User: The target is subunit IIA of a PTS sugar transporter from Spirochaetota, paired with a 70-residue minibinder.

Target sequence: MTSFKHILDPVCAAVGVAADTKEAALAQAVEILAKNGKVPDSAGLLREVLSRESLAPTAIGEGVALPHALSASVPETMFAVLRLARAVDFGADDGGPVDIIFLIAGPRNETSAHLKLLSKLARLLHDEKFRAALRSAADGRSLAELLYEKD

Starting binder: SMSLKELLKKLVEEFMEVFLEERKKYKKDKKVDPEEFATELFFLMYPEAAKDKDKAARVRKQIKDILAKQ

Predicted starting complex, target first:
């Protein structure tokens, strides 16, 4: 069972994140994830995230993106949640600019756990009320608490 | 040795096993079209399969067929 309290460290949730481009937003997302102390090669993770994103945008509509990578640099499946100060173009044909980012990373030998987390997040993010709550959160702690309530 | 078509078919099967396991946990979410959601999630996970129209069509058909058996 995927547990947000286990997977999401409160320091990996942030609001008001400044970035002018998709690449800058992903760099910020990796740096925020690295605050948990479990990403010793954050530059390597960023390269893998950018490499995945270059194949096809991870924007899923309604201002949300799910950038992700399977990486040797992380010891377990983990994620960061960010709300950007201003929405950024993610290059999707049908998507507007993105202001909510969930960065997901996991070891290459945990594909099932990685998919379970992606599935749970994507399902929640199709809910308009949940997206509105994410946009109303006052700070990173409030963002994290919204995810913990979905456990 | 296994053909590229057979490798893709197996990948979709393995993906769908996890997807269906997760779907059982969310019985109350009746507003999400499972075929569309499974397809979106597969291509998030395996974007290379979306680049080839023939592969993408096979993935969509296989997902549809697996869901019809449920």

What is the site like?

Advisor: It is mostly helical. The target's Leu115 and Leu118 offer a hydrophobic surface, bordered by the positively charged Lys116 and Arg123. The binder's first two helices cover this region, while its third meets target Arg52 and Leu55. All structures and binding changes here come from computational prediction of each variant's interface, not from measurement.

User: The first step is p.Pro47Ser, at the start of the binder's third helix. What happens?

Advisor: It is predicted to be strongly damaging. Proline rests against target Arg52 and Leu55, whereas serine only grazes them and Ala56. The ring probably supplies both nonpolar surface and a rigid start to the helix. The starting design remains the current lead, on which each step builds until something improves on it.

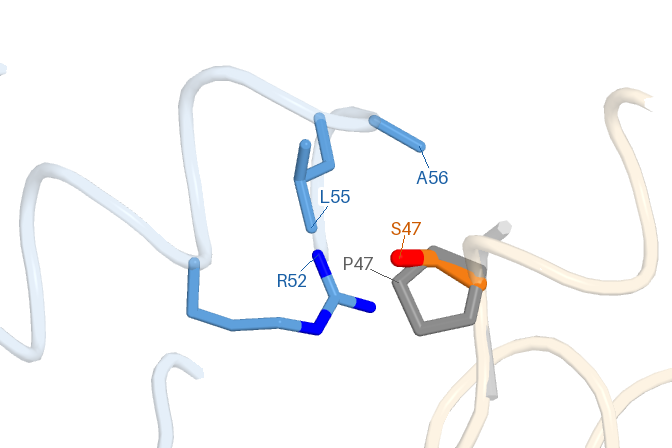
The p.Pro47Ser mutation, with the old side chain gray, the new one orange, and target Arg52, Leu55 and Ala56 blue. The close-ups each come from a single predicted structure, whose polar contacts are dashed; a bond that most other predictions lack is treated as absent in the text.

User: What about p.Phe37Asn with p.Met45Tyr, both in the second helix?

Advisor: The pair is predicted to be severely damaging. Phe37 covers target Ser119, Ala122, Arg123 and His126, but asparagine merely brushes Arg123. Tyrosine keeps methionine's partners, target His114 and Leu118, and adds His68, Thr111 and Leu115, while binder Lys51 leaves target Leu55. Lost aromatic packing or crowding by tyrosine could be responsible.

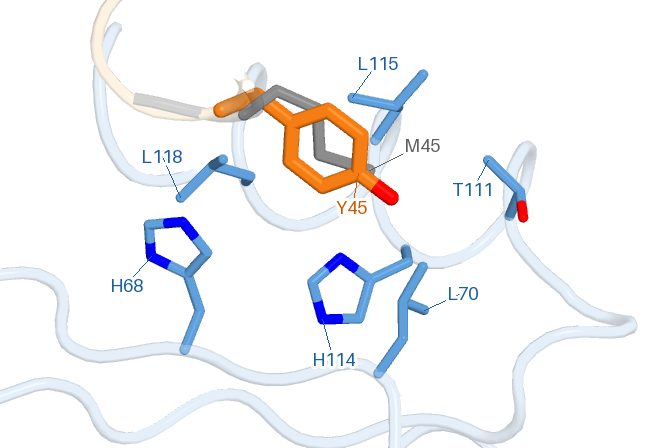
The p.Met45Tyr mutation among target His68, Thr111, His114, Leu115 and Leu118.

User: And p.Val18Thr, in the first helix?

Advisor: It is predicted to be tolerated, with essentially no change. Threonine has valine's branched shape and lies against the same target residues, Leu115 and Lys116. The current lead keeps valine.

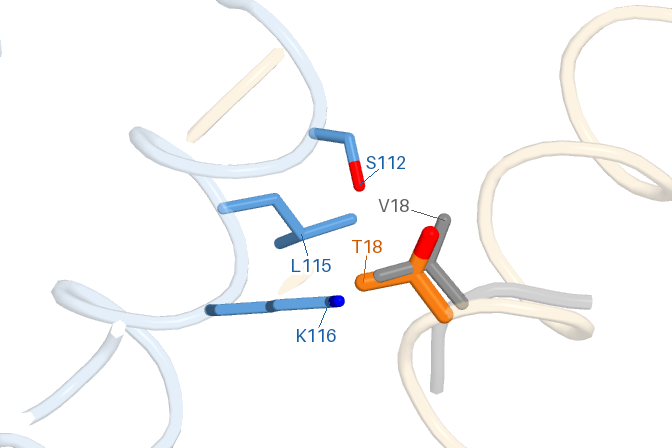
The p.Val18Thr mutation beside target Ser112, Leu115 and Lys116.

User: How does p.Glu48Met fare in the third helix?

Advisor: The prediction is neutral, so it is tolerated but not kept. Either side chain touches target Leu55, suggesting that this contact does not depend on charge.

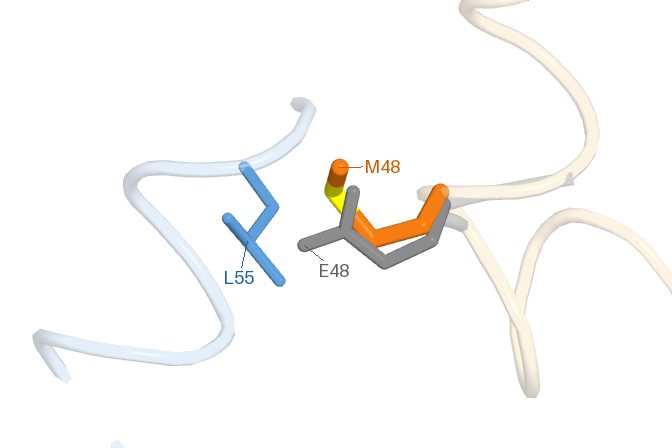
The p.Glu48Met mutation next to target Leu55.

User: What about p.Asp29Glu in the loop after the first helix, with p.Lys51Leu in the third helix?

Advisor: Together they are predicted to be tolerated, making little difference. Unlike aspartate, the longer Glu29 reaches target Arg123 and forms a salt bridge. Leu51 gives up most of lysine's contact with target Leu55. A gain and a loss may cancel, and neither mutation is carried forward.

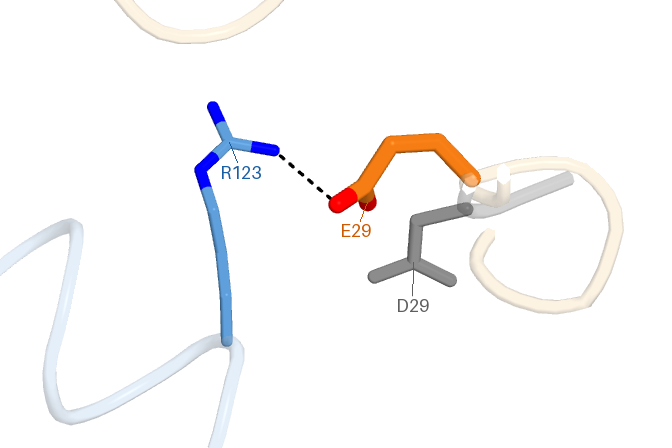
The p.Asp29Glu mutation with target Arg123.

User: Back in the second helix, what do p.Phe37Ile and p.Met45Leu do?

Advisor: They are predicted to be damaging. Of phenylalanine's target partners, isoleucine retains only His126. Position 45 keeps target Leu118 but trades His114 for Leu115, and neighboring contacts rearrange. Both replacements are hydrophobic, so shape probably matters at one position or both.

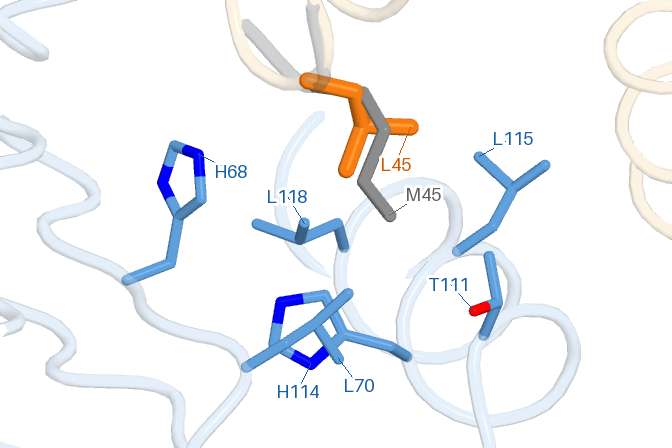
The p.Met45Leu mutation near target His114, Leu115 and Leu118.

User: And p.Glu40Phe, in the same helix?

Advisor: This mutation is predicted to be advantageous. Glutamate's hydrogen bond to target His126 gives way to a ring lying against Ile60 in a target loop. Covering that nonpolar side chain plausibly outweighs the lost bond, even though binder Leu41 also loses contact with target Leu115 and Leu118. This variant becomes the current lead.

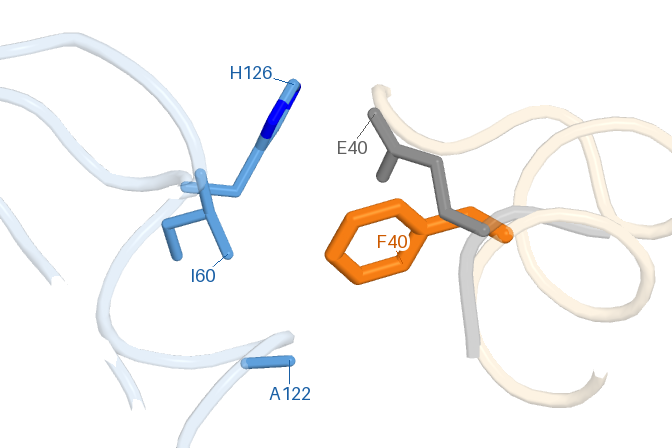
The p.Glu40Phe mutation with target Ile60, Ala122 and His126.

User: One helical turn along, what does p.Leu44Ile do?

Advisor: A strongly damaging effect is predicted. Both side chains touch target Thr58 and His68, and the backbone hydrogen bond to His68 survives, but the one to target Arg52 disappears. So does the salt bridge from binder Glu21 to target Lys116. Isoleucine branches closer to the backbone, which may shift how the helix sits.

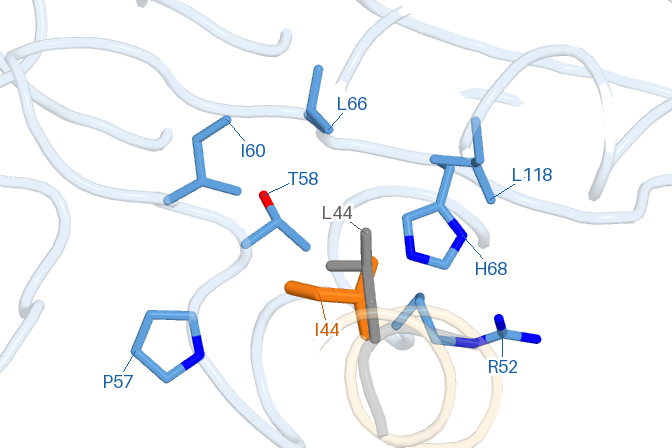
The p.Leu44Ile mutation amid target Arg52, Thr58, Leu66 and His68.

User: What about p.Phe37Tyr with p.Tyr46Asn, in the loop after the second helix?

Advisor: This step is predicted to be damaging. Tyr37 preserves packing with target Ala122 and Arg123 and adds hydrogen bonds to the target backbone at Ser119 and Arg123. Asn46 loses tyrosine's faint contact with target Thr111. These contacts do not readily explain the decline.

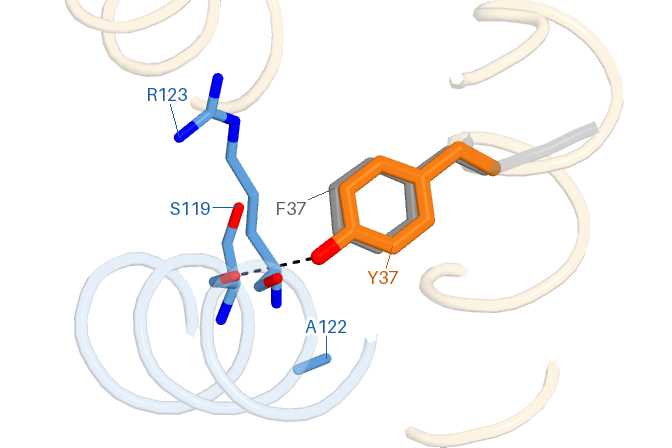
The p.Phe37Tyr mutation beside target Ser119, Ala122 and Arg123.

User: Suppose p.Val18Trp comes with p.Leu41Ala, in the first and second helices respectively?

Advisor: That is predicted to be severely damaging. In the current lead, Val18 meets target Ser112, Leu115 and Lys116, and Leu41 meets target Ser119. The variant cannot be placed reliably on the target, so its contacts are unknown. Tryptophan may be too bulky, alanine may leave a gap, or both.

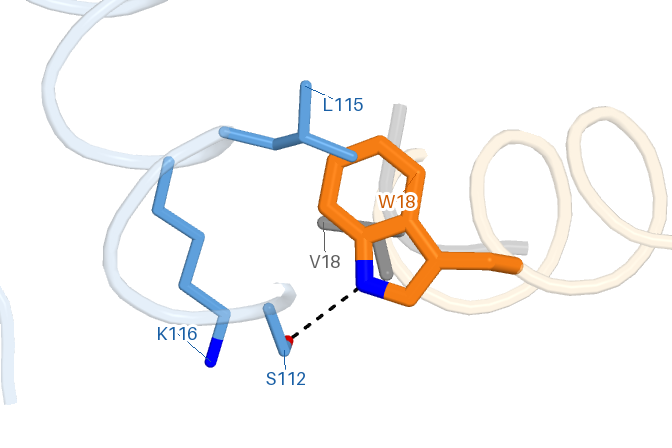
The p.Val18Trp mutation with target Ser112, Leu115 and Lys116.

User: How about p.Leu44Tyr and p.Met45Gln, at the end of the second helix?

Advisor: The combination is predicted to be very damaging. Tyr44 keeps leucine's contacts, adds packing with target Leu66 and Leu118, and gains hydrogen bonds to His68 and the Leu66 backbone. Gln45 loses methionine's packing with target His114 and Leu118, only skimming Leu70, Thr111 and Leu115. A polar amide may suit this patch poorly, though tyrosine's bulk could also contribute.

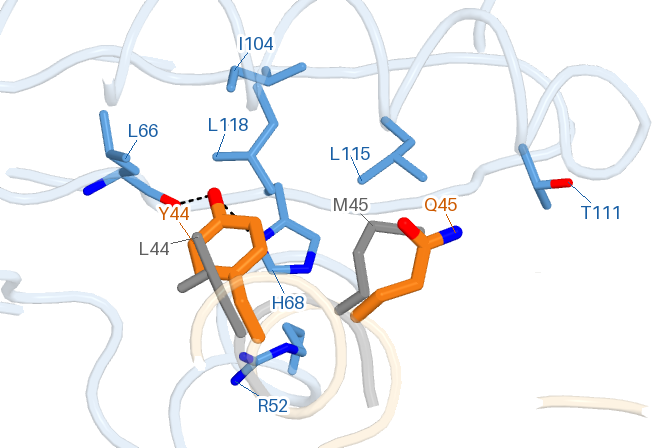
The p.Leu44Tyr and p.Met45Gln mutations among target Arg52, Leu66, His68, Leu115 and Leu118.

User: What does p.Met45Thr do alone?

Advisor: It is predicted to be damaging. The shorter threonine touches target Leu115 instead of His114 and Leu118. In the binder's first helix, Val18 loses its target contacts, while Glu17 and Glu22 gain salt bridges to target Lys116 and Arg123, respectively. Those apparently cannot replace the lost packing.

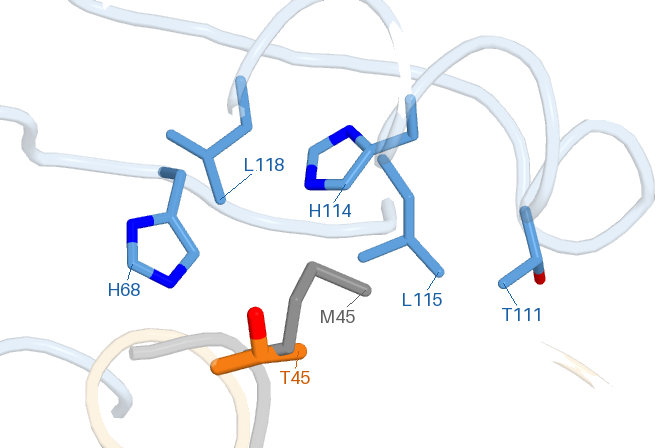
The p.Met45Thr mutation near target His114, Leu115 and Leu118.

User: What about p.Arg23Asn in the first helix, with p.Val32Ile in the following loop?

Advisor: The pair is predicted to be advantageous. Neither original residue contacts the target consistently. Now Asn23 hydrogen-bonds to target Ser119 and Arg123, and the larger Ile32 leans on target Arg123 and His126. Removing a positive charge near Arg123 may also help, but the mutations' contributions cannot be separated. Both join Phe40 in the current lead.

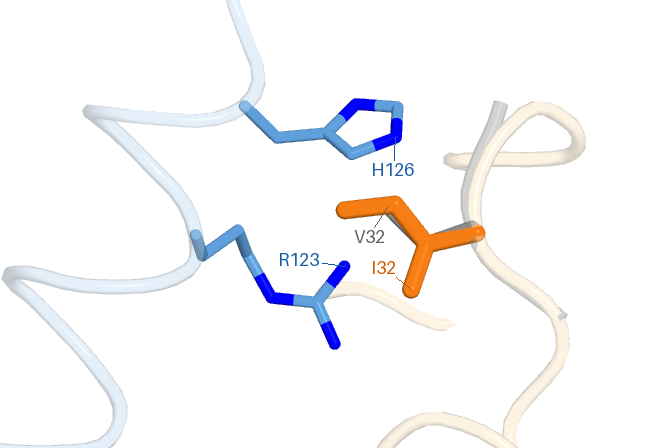
The p.Val32Ile mutation beside target Arg123 and His126.

User: And p.Lys31Tyr in that loop, with p.Lys51Ile in the third helix?

Advisor: Predictions mark this step as strongly damaging. Lys51 lies against target Leu55 and hydrogen-bonds to its backbone, while Lys31 grazes target His126. Neither replacement holds a steady contact, and binder Phe15 and Val18 come away from target Leu115. Isoleucine's side chain cannot donate a hydrogen bond, which may be part of the cost.

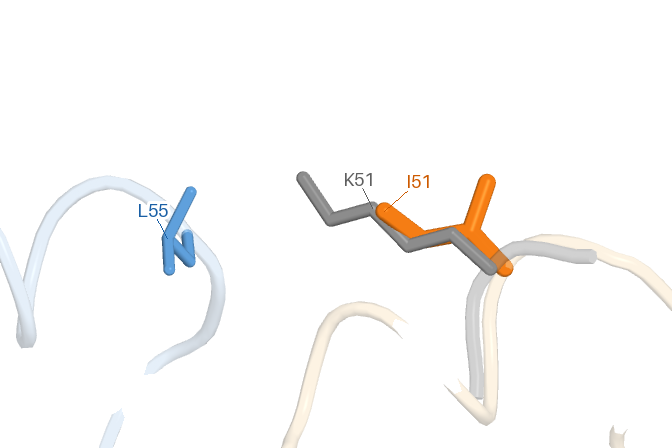
The p.Lys51Ile mutation next to target Leu55.

User: What happens with p.Glu22Tyr, in the first helix?

Advisor: It is predicted to be highly damaging. Glutamate sits against target Lys116, whereas tyrosine moves to Ser119 and Lys120, and binder Asn23 loses its hydrogen bond to target Ser119. The mutation may disturb that neighbor while removing a charge suited to this basic surface.

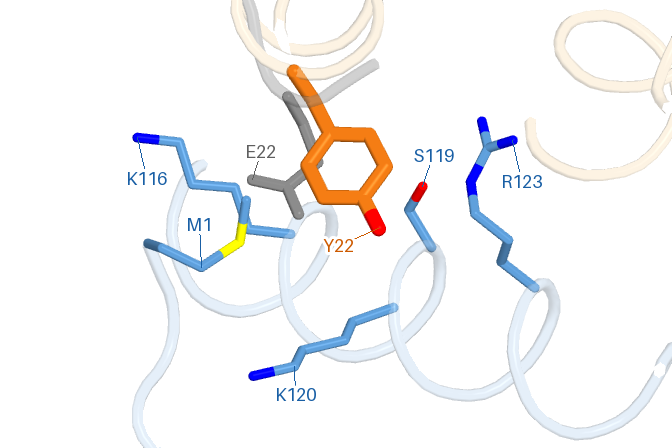
The p.Glu22Tyr mutation with target Lys116, Ser119, Lys120 and Arg123.

User: How do p.Glu21Lys in the first helix and p.Phe43Leu in the second fare?

Advisor: Together they are predicted to be strongly damaging. Reversing the charge at position 21 removes its salt bridge to target Lys116 and may introduce repulsion. Position 43 only brushes target Arg52 either way, though it could matter within the binder. Binder Asp29 also loses its salt bridge to target Arg123, and binder Lys51 its hydrogen bond to target Leu55.

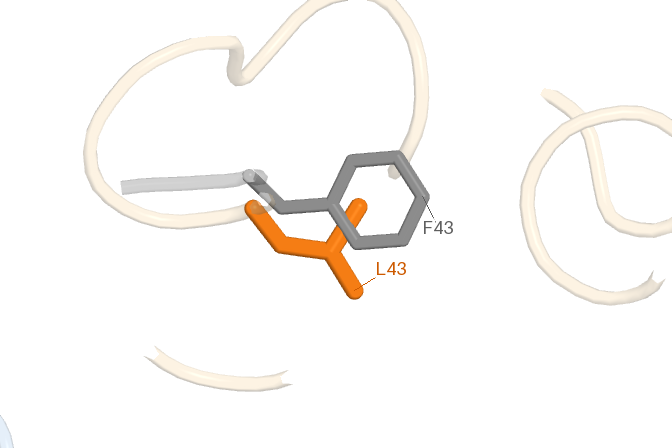
The p.Phe43Leu mutation, with no target residue near enough to be drawn.

User: And p.Met45Leu by itself, in the second helix?

Advisor: It is predicted to be damaging. In the current lead methionine contacts target Leu115 and Leu118, and leucine does the same, so the contacts leave this unexplained. Methionine's flexible, unbranched chain may simply fit better.

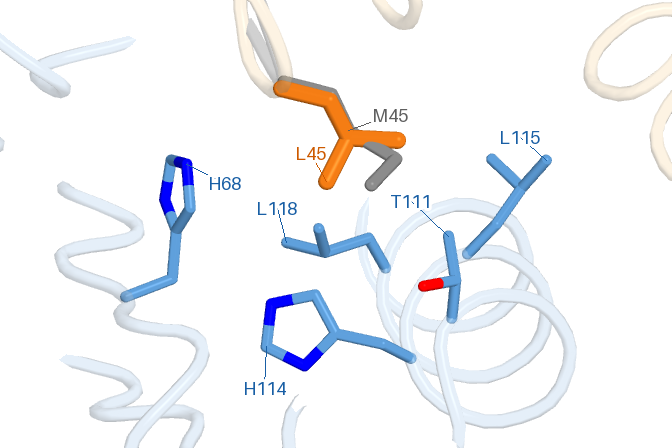
The p.Met45Leu mutation among target His68, His114, Leu115 and Leu118.

User: Which design comes out best overall?

Advisor: The one carrying p.Arg23Asn, p.Val32Ile and p.Glu40Phe. Together these are predicted to be strongly advantageous over the start, and the interface is modelled with confidence.

Final binder: SMSLKELLKKLVEEFMEVFLEENKKYKKDKKIDPEEFATFLFFLMYPEAAKDKDKAARVRKQIKDILAKQ

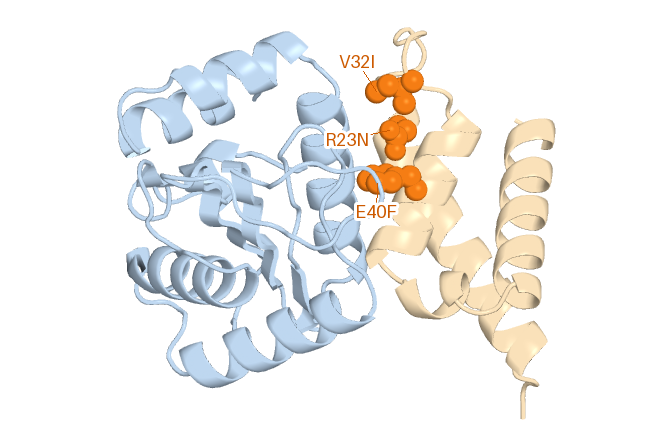
The whole final complex, with the target pale blue, the binder pale orange, and side chains that differ from the start as orange spheres.

User: So what does this target want from a binder?

Advisor: The predictions favor a precisely shaped hydrophobic face on the binder's second helix: Phe40 against target Ile60, Leu44 against target Thr58 and His68 with its backbone bonded to Arg52 and His68, and Met45 against target Leu115 and Leu118. They also support keeping binder Phe37 and Leu41, though only through paired mutations.

Around that face, they favor binder Pro47 by target Arg52 and Leu55, a small branched residue at binder position 18, and glutamates at 21 and 22 near target Lys116. Binder Asn23 and Ile32 together supply hydrogen bonding and packing around target Arg123. Binder position 48 accepts glutamate or methionine.

They disfavor isoleucine at binder position 44, leucine or threonine at 45, serine at 47 and tyrosine at 22. Paired mutations also argue for caution with bulk at 18 or positive charge at 21. At the center of this site, even swapping one hydrophobic side chain for another of similar size can weaken predicted binding.